A binder for this site on a bacterial DUF370 domain-containing protein has to satisfy two kinds of chemistry at once. The surface combines a strand edge, which offers backbone hydrogen bonds, with nonpolar side chains bordered by charged ones. Covering the nonpolar part means fitting its shape without stranding polar groups away from water.

Target sequence: MPAPAVLNVGFYNFVMTDKIVALCSSESAPMRRLVQNLRKEGAVIDATQGRRTKSIIFTSGSQIVLSAISQETLAKRLAAQDGGIGPSTVELEAAEDEMEADEE

Starting binder, a 74-residue minibinder: EIYEIKEEEFDGKTKKYRIKSEKATVEIYEDGDGYRMYLTSEGSTTEFLVYREKHEEEMLKIAFRLLEVAEEDQ

Here is the predicted structure of the unmutated complex.
């Protein structure tokens, strides 16, 4: 029985990868409105600890997770968990764009 | 509010869906074992990476919800 795979989306927050549907790297006006609507419904999980939101993670339960980790970094983590290199996720240099992006 | 969601003919360039409304367009392309989805609304485009093909139904639900939001707030 395979263990369920989880993705660390920052600060003690983990999302089961089977629940992750889509990743979005920035906010736009429609995205901001969607997030506000989902907050009113209690469907937003804020995993940023007050830092800048760098990605939005859509889950299959109509909830979203706000993360301070970039979409590129999360995508690389997902590909690595799948036991391989994601085919369309080129190796960017760096997983470093998220490790110390913001000290404050 | 009536949204058109259609499968469009593949042209060999990985485009799988184009869904248009009065105020927004969602275009979805195959990419590896998943999709890339683009929402263009109000002069901006947002990119979504859909990680696996098995999420196609959920991806379309997200697309529908995004178009609904783009249409209702105008």

All structures and binding outcomes described here were computational estimates, and none was measured. At the start, the binder's fourth strand paired with the target's backbone at L23, and its helix lay across target V21, M31, L34 and F58. Each design was built on the best one so far, called the reference, and compared with it.

## Design 1: G32L, R52E, A70Y, D73E

Together, G32L, R52E, A70Y and D73E scored far below the starting binder. No reliable complex was predicted, so the new contacts could not be read. Binder R52 had formed salt bridges with target D18 and D82, whereas A70 and D73 only grazed target R33 and G32 had no lasting contact. Charge reversal or added bulk might have been responsible, but the changes could not be separated.

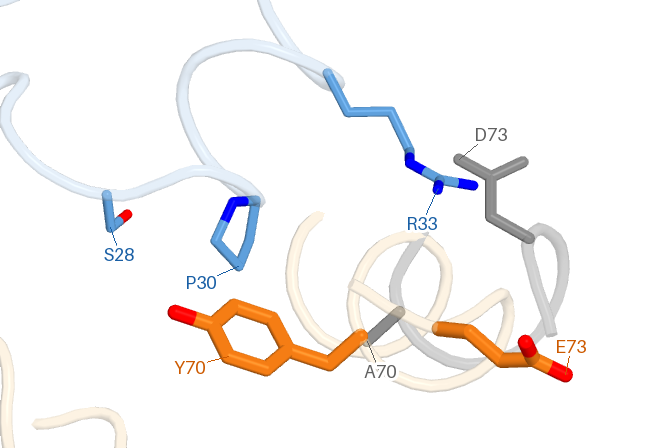
A70Y and D73E near target S28, P30 and R33, with old side chains gray, new ones orange and target residues blue. Each close-up shows one of several predicted models, with close polar atoms joined by dashes; the text follows the consensus of the predictions, so the two can differ.

## Design 2: E42D, F48W, L49E, E58L

The combination of E42D, F48W, L49E and E58L was expected to hurt binding severely. Again the model found no dependable placement. Binder E42 had paired with target R33, and E58 had rested on target V21 and S60. On the strand, F48 had covered target C24, M31 and F58, while L49 bonded to the backbone of target L23. Enlarging one strand residue and charging its neighbor may have disrupted this pairing.

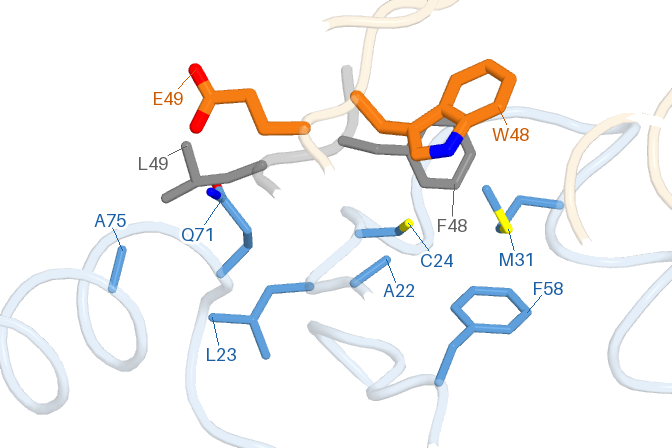
F48W and L49E with target L23, C24, M31, F58 and Q71.

## Design 3: V50A

V50A alone scored below the reference. Valine and alanine both made only slight contact with target V21 and A22, so the contacts did not explain the loss. Alanine is smaller and favors strands less, which may have left this segment less well supported.

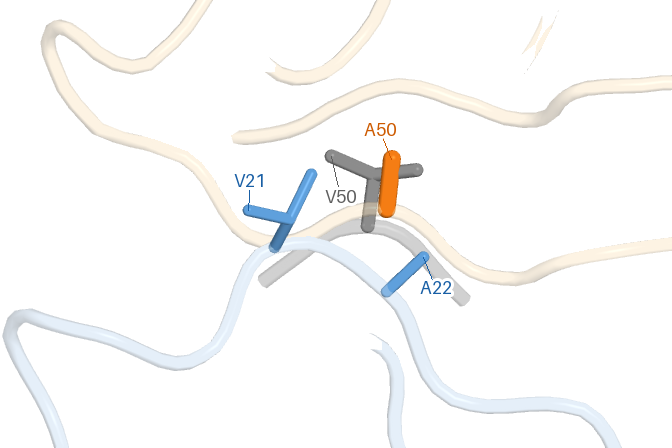
V50A beside target V21 and A22.

## Design 4: E42Q, H55W, I62F

E42Q, H55W and I62F put the design far below the reference, without a credible predicted complex. Glutamine could not reproduce the salt bridge from binder E42 to target R33. Binder H55 had hydrogen-bonded to the backbone of target I20, and I62 had fitted against target V21 and F58. Larger rings at these two positions plausibly crowded the interface.

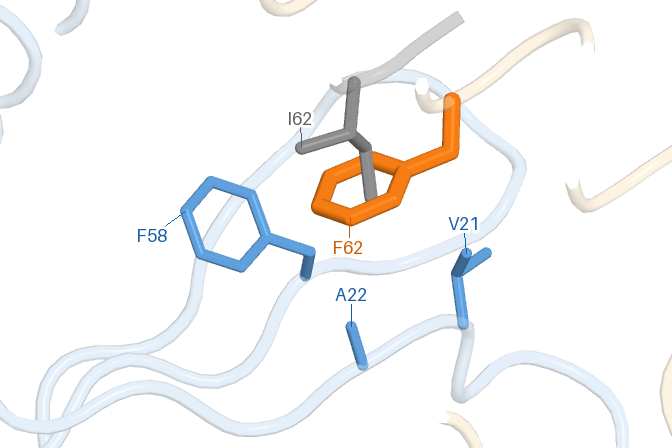
I62F near target V21, A22 and F58.

## Design 5: V50L

Enlarging the side chain with V50L was expected to hurt. Leucine met target A22 more fully than valine had, but binder R65 lost its contact with target L34. With both alanine and leucine faring worse, valine's compact, branched shape appeared to suit this strand position.

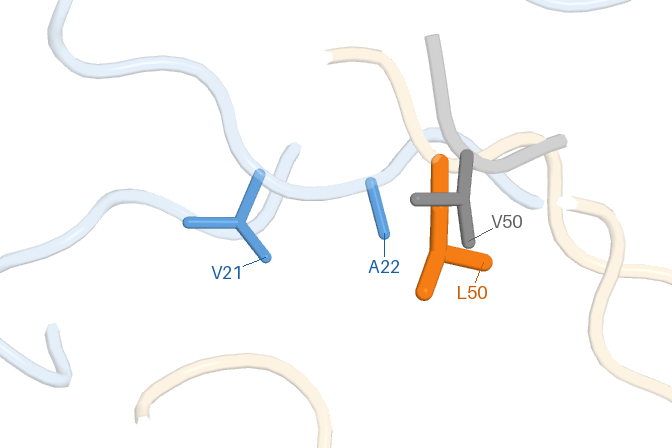
V50L beside target V21 and A22.

## Design 6: Y51P

Y51P scored above the starting binder and became the reference. The tyrosine had leaned on target L78 and hydrogen-bonded to target D82, whereas proline merely brushed target I20, V21 and L78. Its neighbors gained, however: binder L49 reached target A75, V50 settled against target A22, and R52 hydrogen-bonded to target T17, although R65 loosened from target L34. Proline restricts the backbone, and may have shaped the loop so that the preceding strand sat closer.

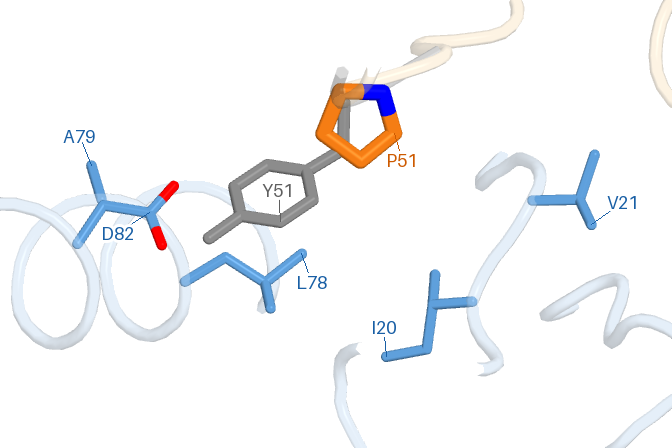
Y51P with target I20, V21, L78 and D82.

## Design 7: S41T, F48I, V50M

A design carrying S41T, F48I and V50M scored below the new reference. Binder I48 kept target C24 but lost M31 and F58, suggesting that isoleucine could not span the patch as a phenyl ring did. M50 added contact with target V21, and T41 stayed marginal to target P30. Other losses included the salt bridge from binder E42 to target R33.

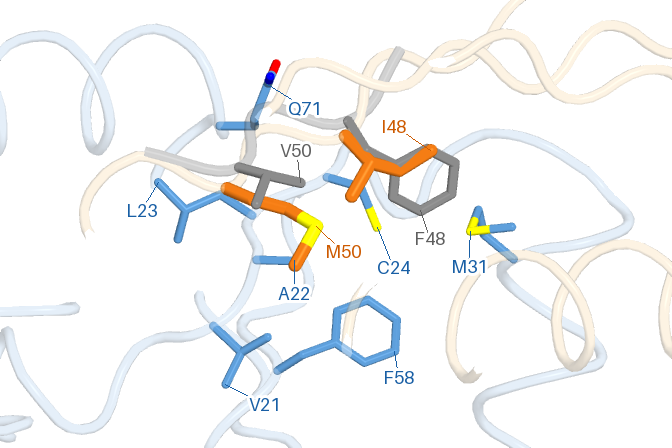
F48I and V50M with target V21, A22, C24, M31 and F58.

## Design 8: R52H, R65Y, Q74W

R52H, R65Y and Q74W left predicted binding essentially unchanged and were not kept. Histidine gave up the arginine's links to target T17, D18 and D82, while tyrosine lay more fully against target L34 and L38. W74 made no lasting contact. Either gain and loss canceled, or neither mattered much.

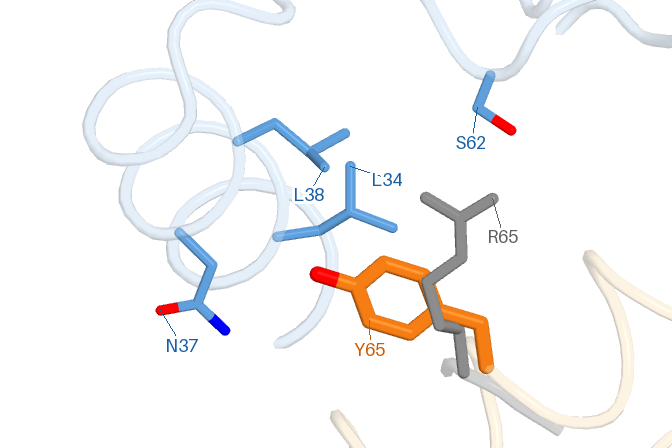
R65Y near target L34, N37 and L38.

## Design 9: S44E

S44E scored level with the reference and was set aside. Serine had skimmed target S28, and the longer glutamate extended toward target A29 and P30 without engaging them firmly. Meanwhile, binder L49 lost target A75 and V69 lost target R33.

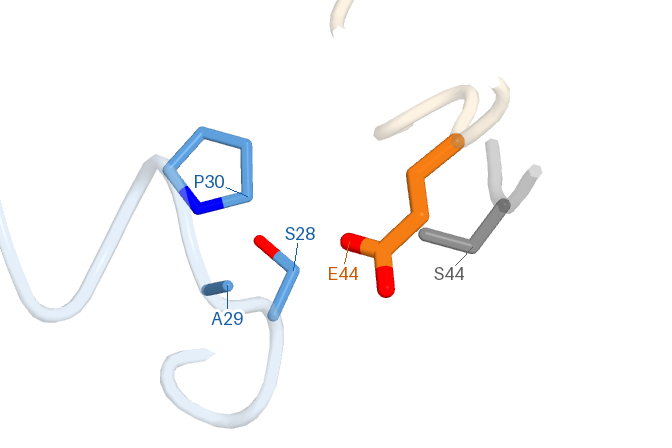
S44E beside target S28, A29 and P30.

## Design 10: R52V, K54D, L66K

R52V, K54D and L66K were jointly expected to hurt a great deal. The complex could no longer be modelled with confidence. Binder R52 and K54 had both paired with target D18, which an aspartate could instead repel. Lysine at binder position 66 also brought a charge near the nonpolar target M31 and L34, where burial would be costly.

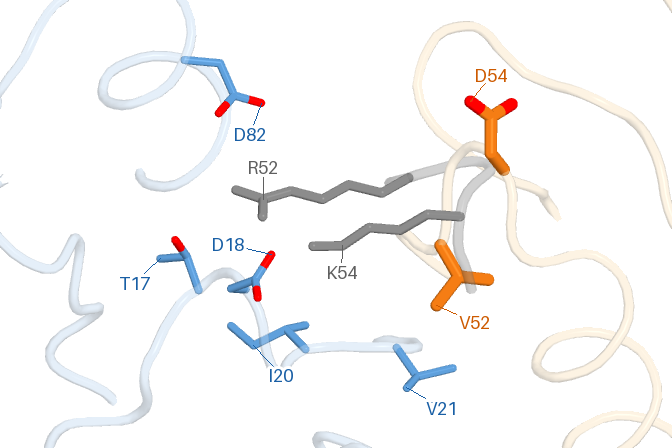
R52V and K54D, laid onto the reference's pose, near target T17, D18 and D82.

## Design 11: S44E, E58L, V69D, D73A

The set S44E, E58L, V69D and D73A was expected to help, and became the reference. Binder E44 now rested on target S28 and hydrogen-bonded to the backbone of target A29. L58 placed a nonpolar side chain against target V21 and S60, probably a better match for valine than glutamate had been. D69 retained target L34 and added a hydrogen bond to target N37, while A73 met target R33. Since S44E alone had been neutral, the gain presumably required at least one of the others.

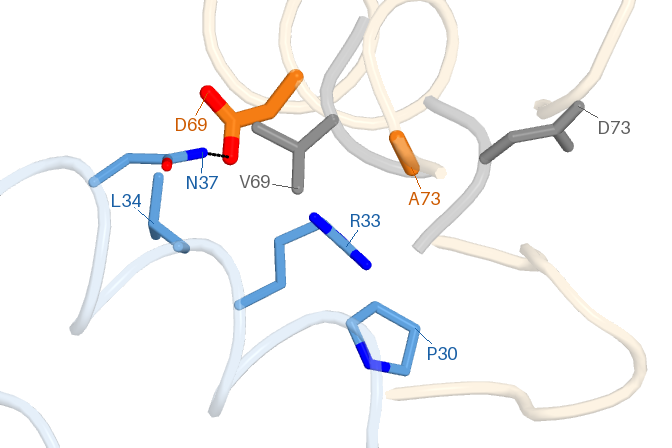
V69D and D73A with target P30, R33, L34 and N37.

## Design 12: S41A, R52D, A70V

With S41A, R52D and A70V, the design scored above the reference and replaced it. The contacts explained little of this. Binder D52 abandoned the hydrogen bond to target T17 and the salt bridge to target D18, and A41 and V70 only grazed target P30. The clearest gain was indirect, as binder L66 closed onto target M31. The arginine's salt bridge therefore appeared dispensable in this background.

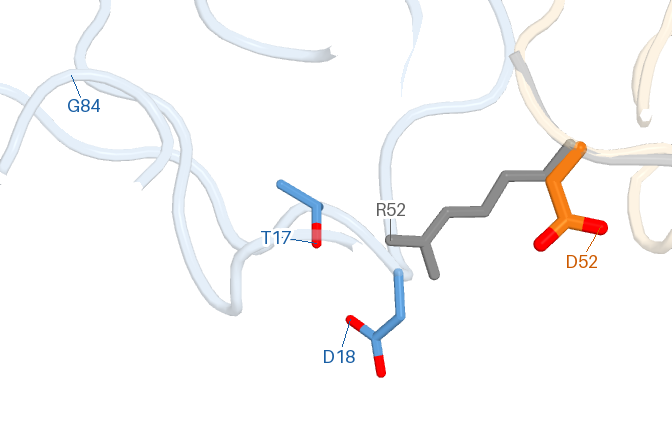
R52D near target T17, D18 and G84.

## Design 13: E44D, L49Y, V50I, L66Y

E44D, L49Y, V50I and L66Y together were expected to hurt. The shorter binder D44 lost the hydrogen bond to target A29. Y49 preserved the backbone pairing with target L23 but no longer nestled against that residue. I50 and Y66 gained target V21 and P30, respectively, yet these additions apparently did not compensate.

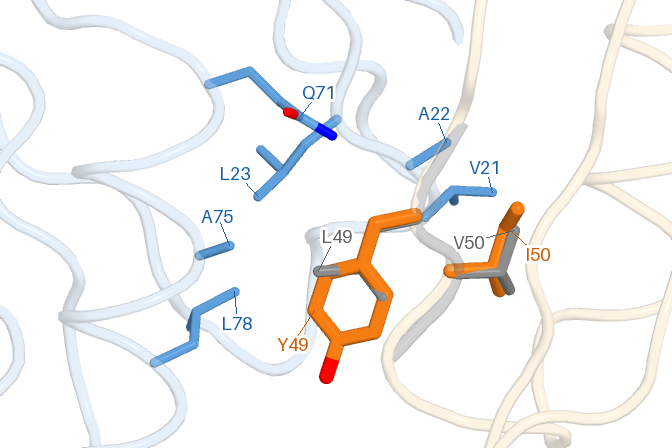
L49Y and V50I with target V21, A22, L23 and A75.

## Design 14: E4F, K13N, M59L

No appreciable difference was predicted for E4F, K13N and M59L, and the reference stood. Binder positions 4 and 13 stayed clear of the target. L59 sat more firmly on target V21, and small gains at target I20 and D18 came with the loss of binder V50's contact with target A22.

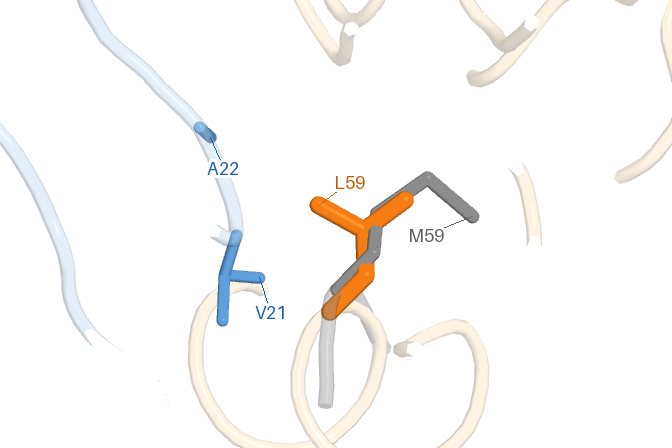
M59L beside target V21 and A22.

## Design 15: E47K, F48W, H55Y

The design with E47K, F48W and H55Y scored below the reference. Binder W48 added target A22, and Y55 spread over target D18 through V21 and S60, while position 47 remained peripheral. However, the hydrogen bond from binder position 55 to the backbone of target I20 disappeared, as did that from D69 to target N37. The larger rings may have gained surface at the expense of polar geometry.

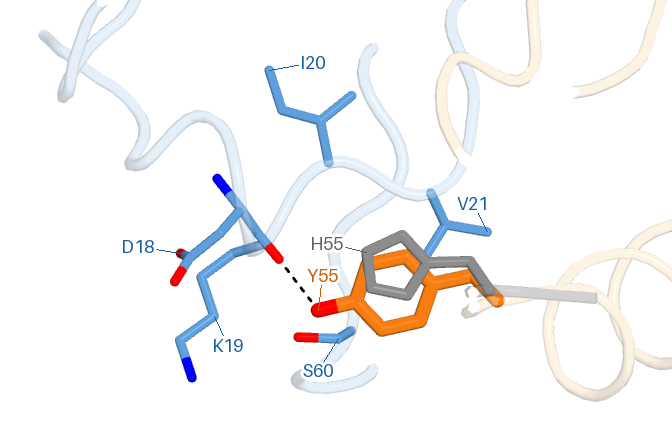
H55Y with target D18, K19, I20, V21 and S60.

## Design 16: L39M, F48Y, K54S, M59F

L39M, F48Y, K54S and M59F scored far below the reference. Binder Y48 met the same target residues as phenylalanine, but may have buried its hydroxyl unfavorably. F59 pressed on target V21 and A22, while M39 and S54 lost their predecessors' faint contacts. Binder E47 gained backbone bonding to target S25, but T46 lost target M31, V50 lost target A22, and R65 lost its salt bridge to target E41.

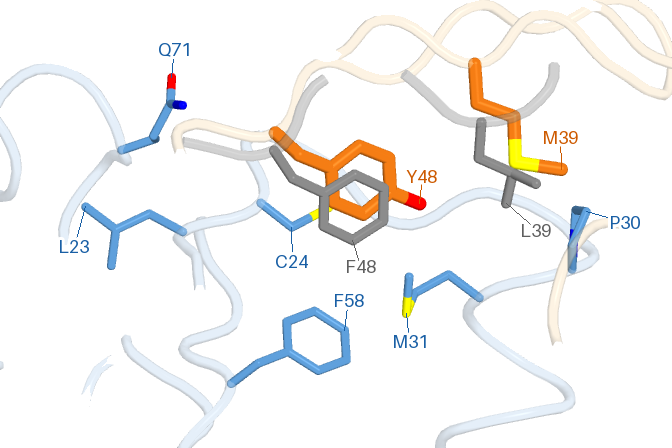
F48Y and L39M with target C24, P30, M31 and F58.

## Design 17: L60V

L60V was expected neither to help nor to hurt, and was not adopted. Neither side chain at this binder helix position engaged the target, consistent with tolerance of a conservative change away from the interface.

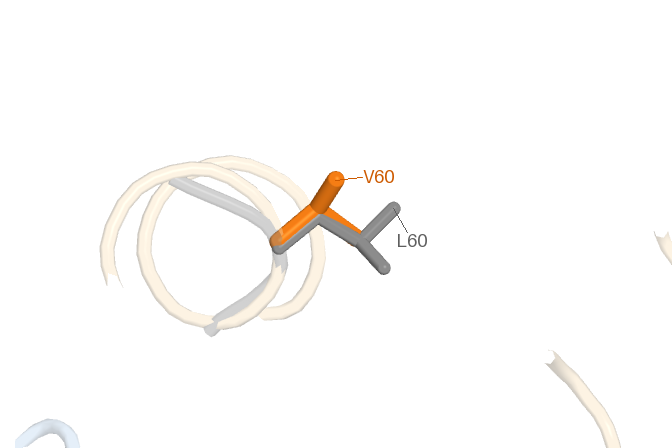
L60V, with no target residue close enough to be drawn.

## Design 18: L39G, L49A, H55Q, D69N

A large drop in predicted binding followed L39G, L49A, H55Q and D69N. Binder A49 kept the backbone pairing but lost side-chain contact with target L23 and A75, suggesting that pairing alone was insufficient. Q55 lost the hydrogen bond to target I20, and N69 exchanged its bond to target N37 for one to the backbone of target P30. G39 left the interface and may also have destabilized its strand.

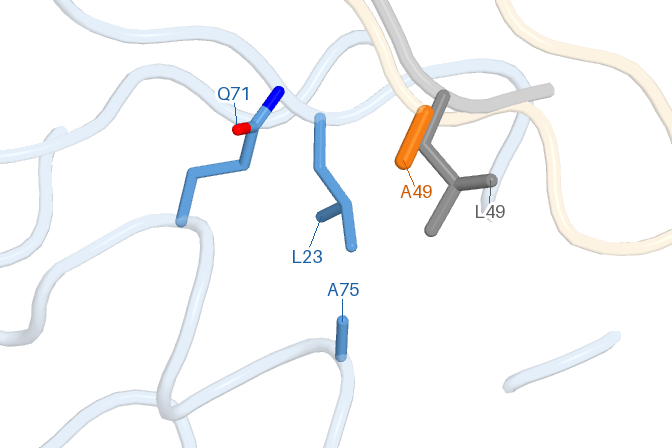
L49A with target L23, Q71 and A75.

## What the target asks of a binder

The best binder was design 12, which scored far above the start and had a confidently predicted interface. It carried S41A, S44E, Y51P, R52D, E58L, V69D, A70V and D73A.

Final sequence: EIYEIKEEEFDGKTKKYRIKSEKATVEIYEDGDGYRMYLTAEGETTEFLVPDEKHEELMLKIAFRLLEDVEEAQ

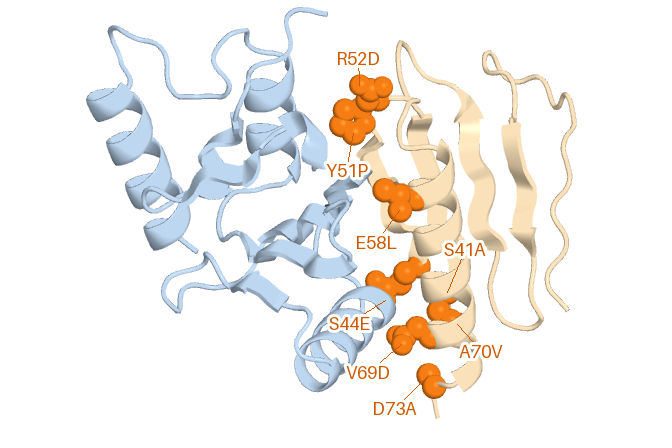
The final complex, with the target pale blue, the binder pale orange and side chains differing from the start as orange spheres.

The predictions favored a binder strand paired with target L23 and carrying closely fitted nonpolar side chains: F48 over target C24, M31 and F58, L49 against target L23 and A75, and V50 against target A22, followed by proline at 51. On the helix, aliphatic L58, I62 and L66 covered target V21, F58 and M31.

Around this core, the favored binder placed polar groups that could reach specific partners. Binder H55 bonded to the backbone of target D18 and I20, E44 to that of target A29, T46 to target S28 and D69 to target N37. Binder E42 and R65 formed salt bridges with target R33 and E41.

The predictions argued against resizing binder V50. Less directly, because those changes came in groups, they disfavored replacing F48, L49 or H55 and putting charge at positions 49 or 66. Extra bulk often added contacts without improving predicted binding, so fit appeared to matter more than coverage.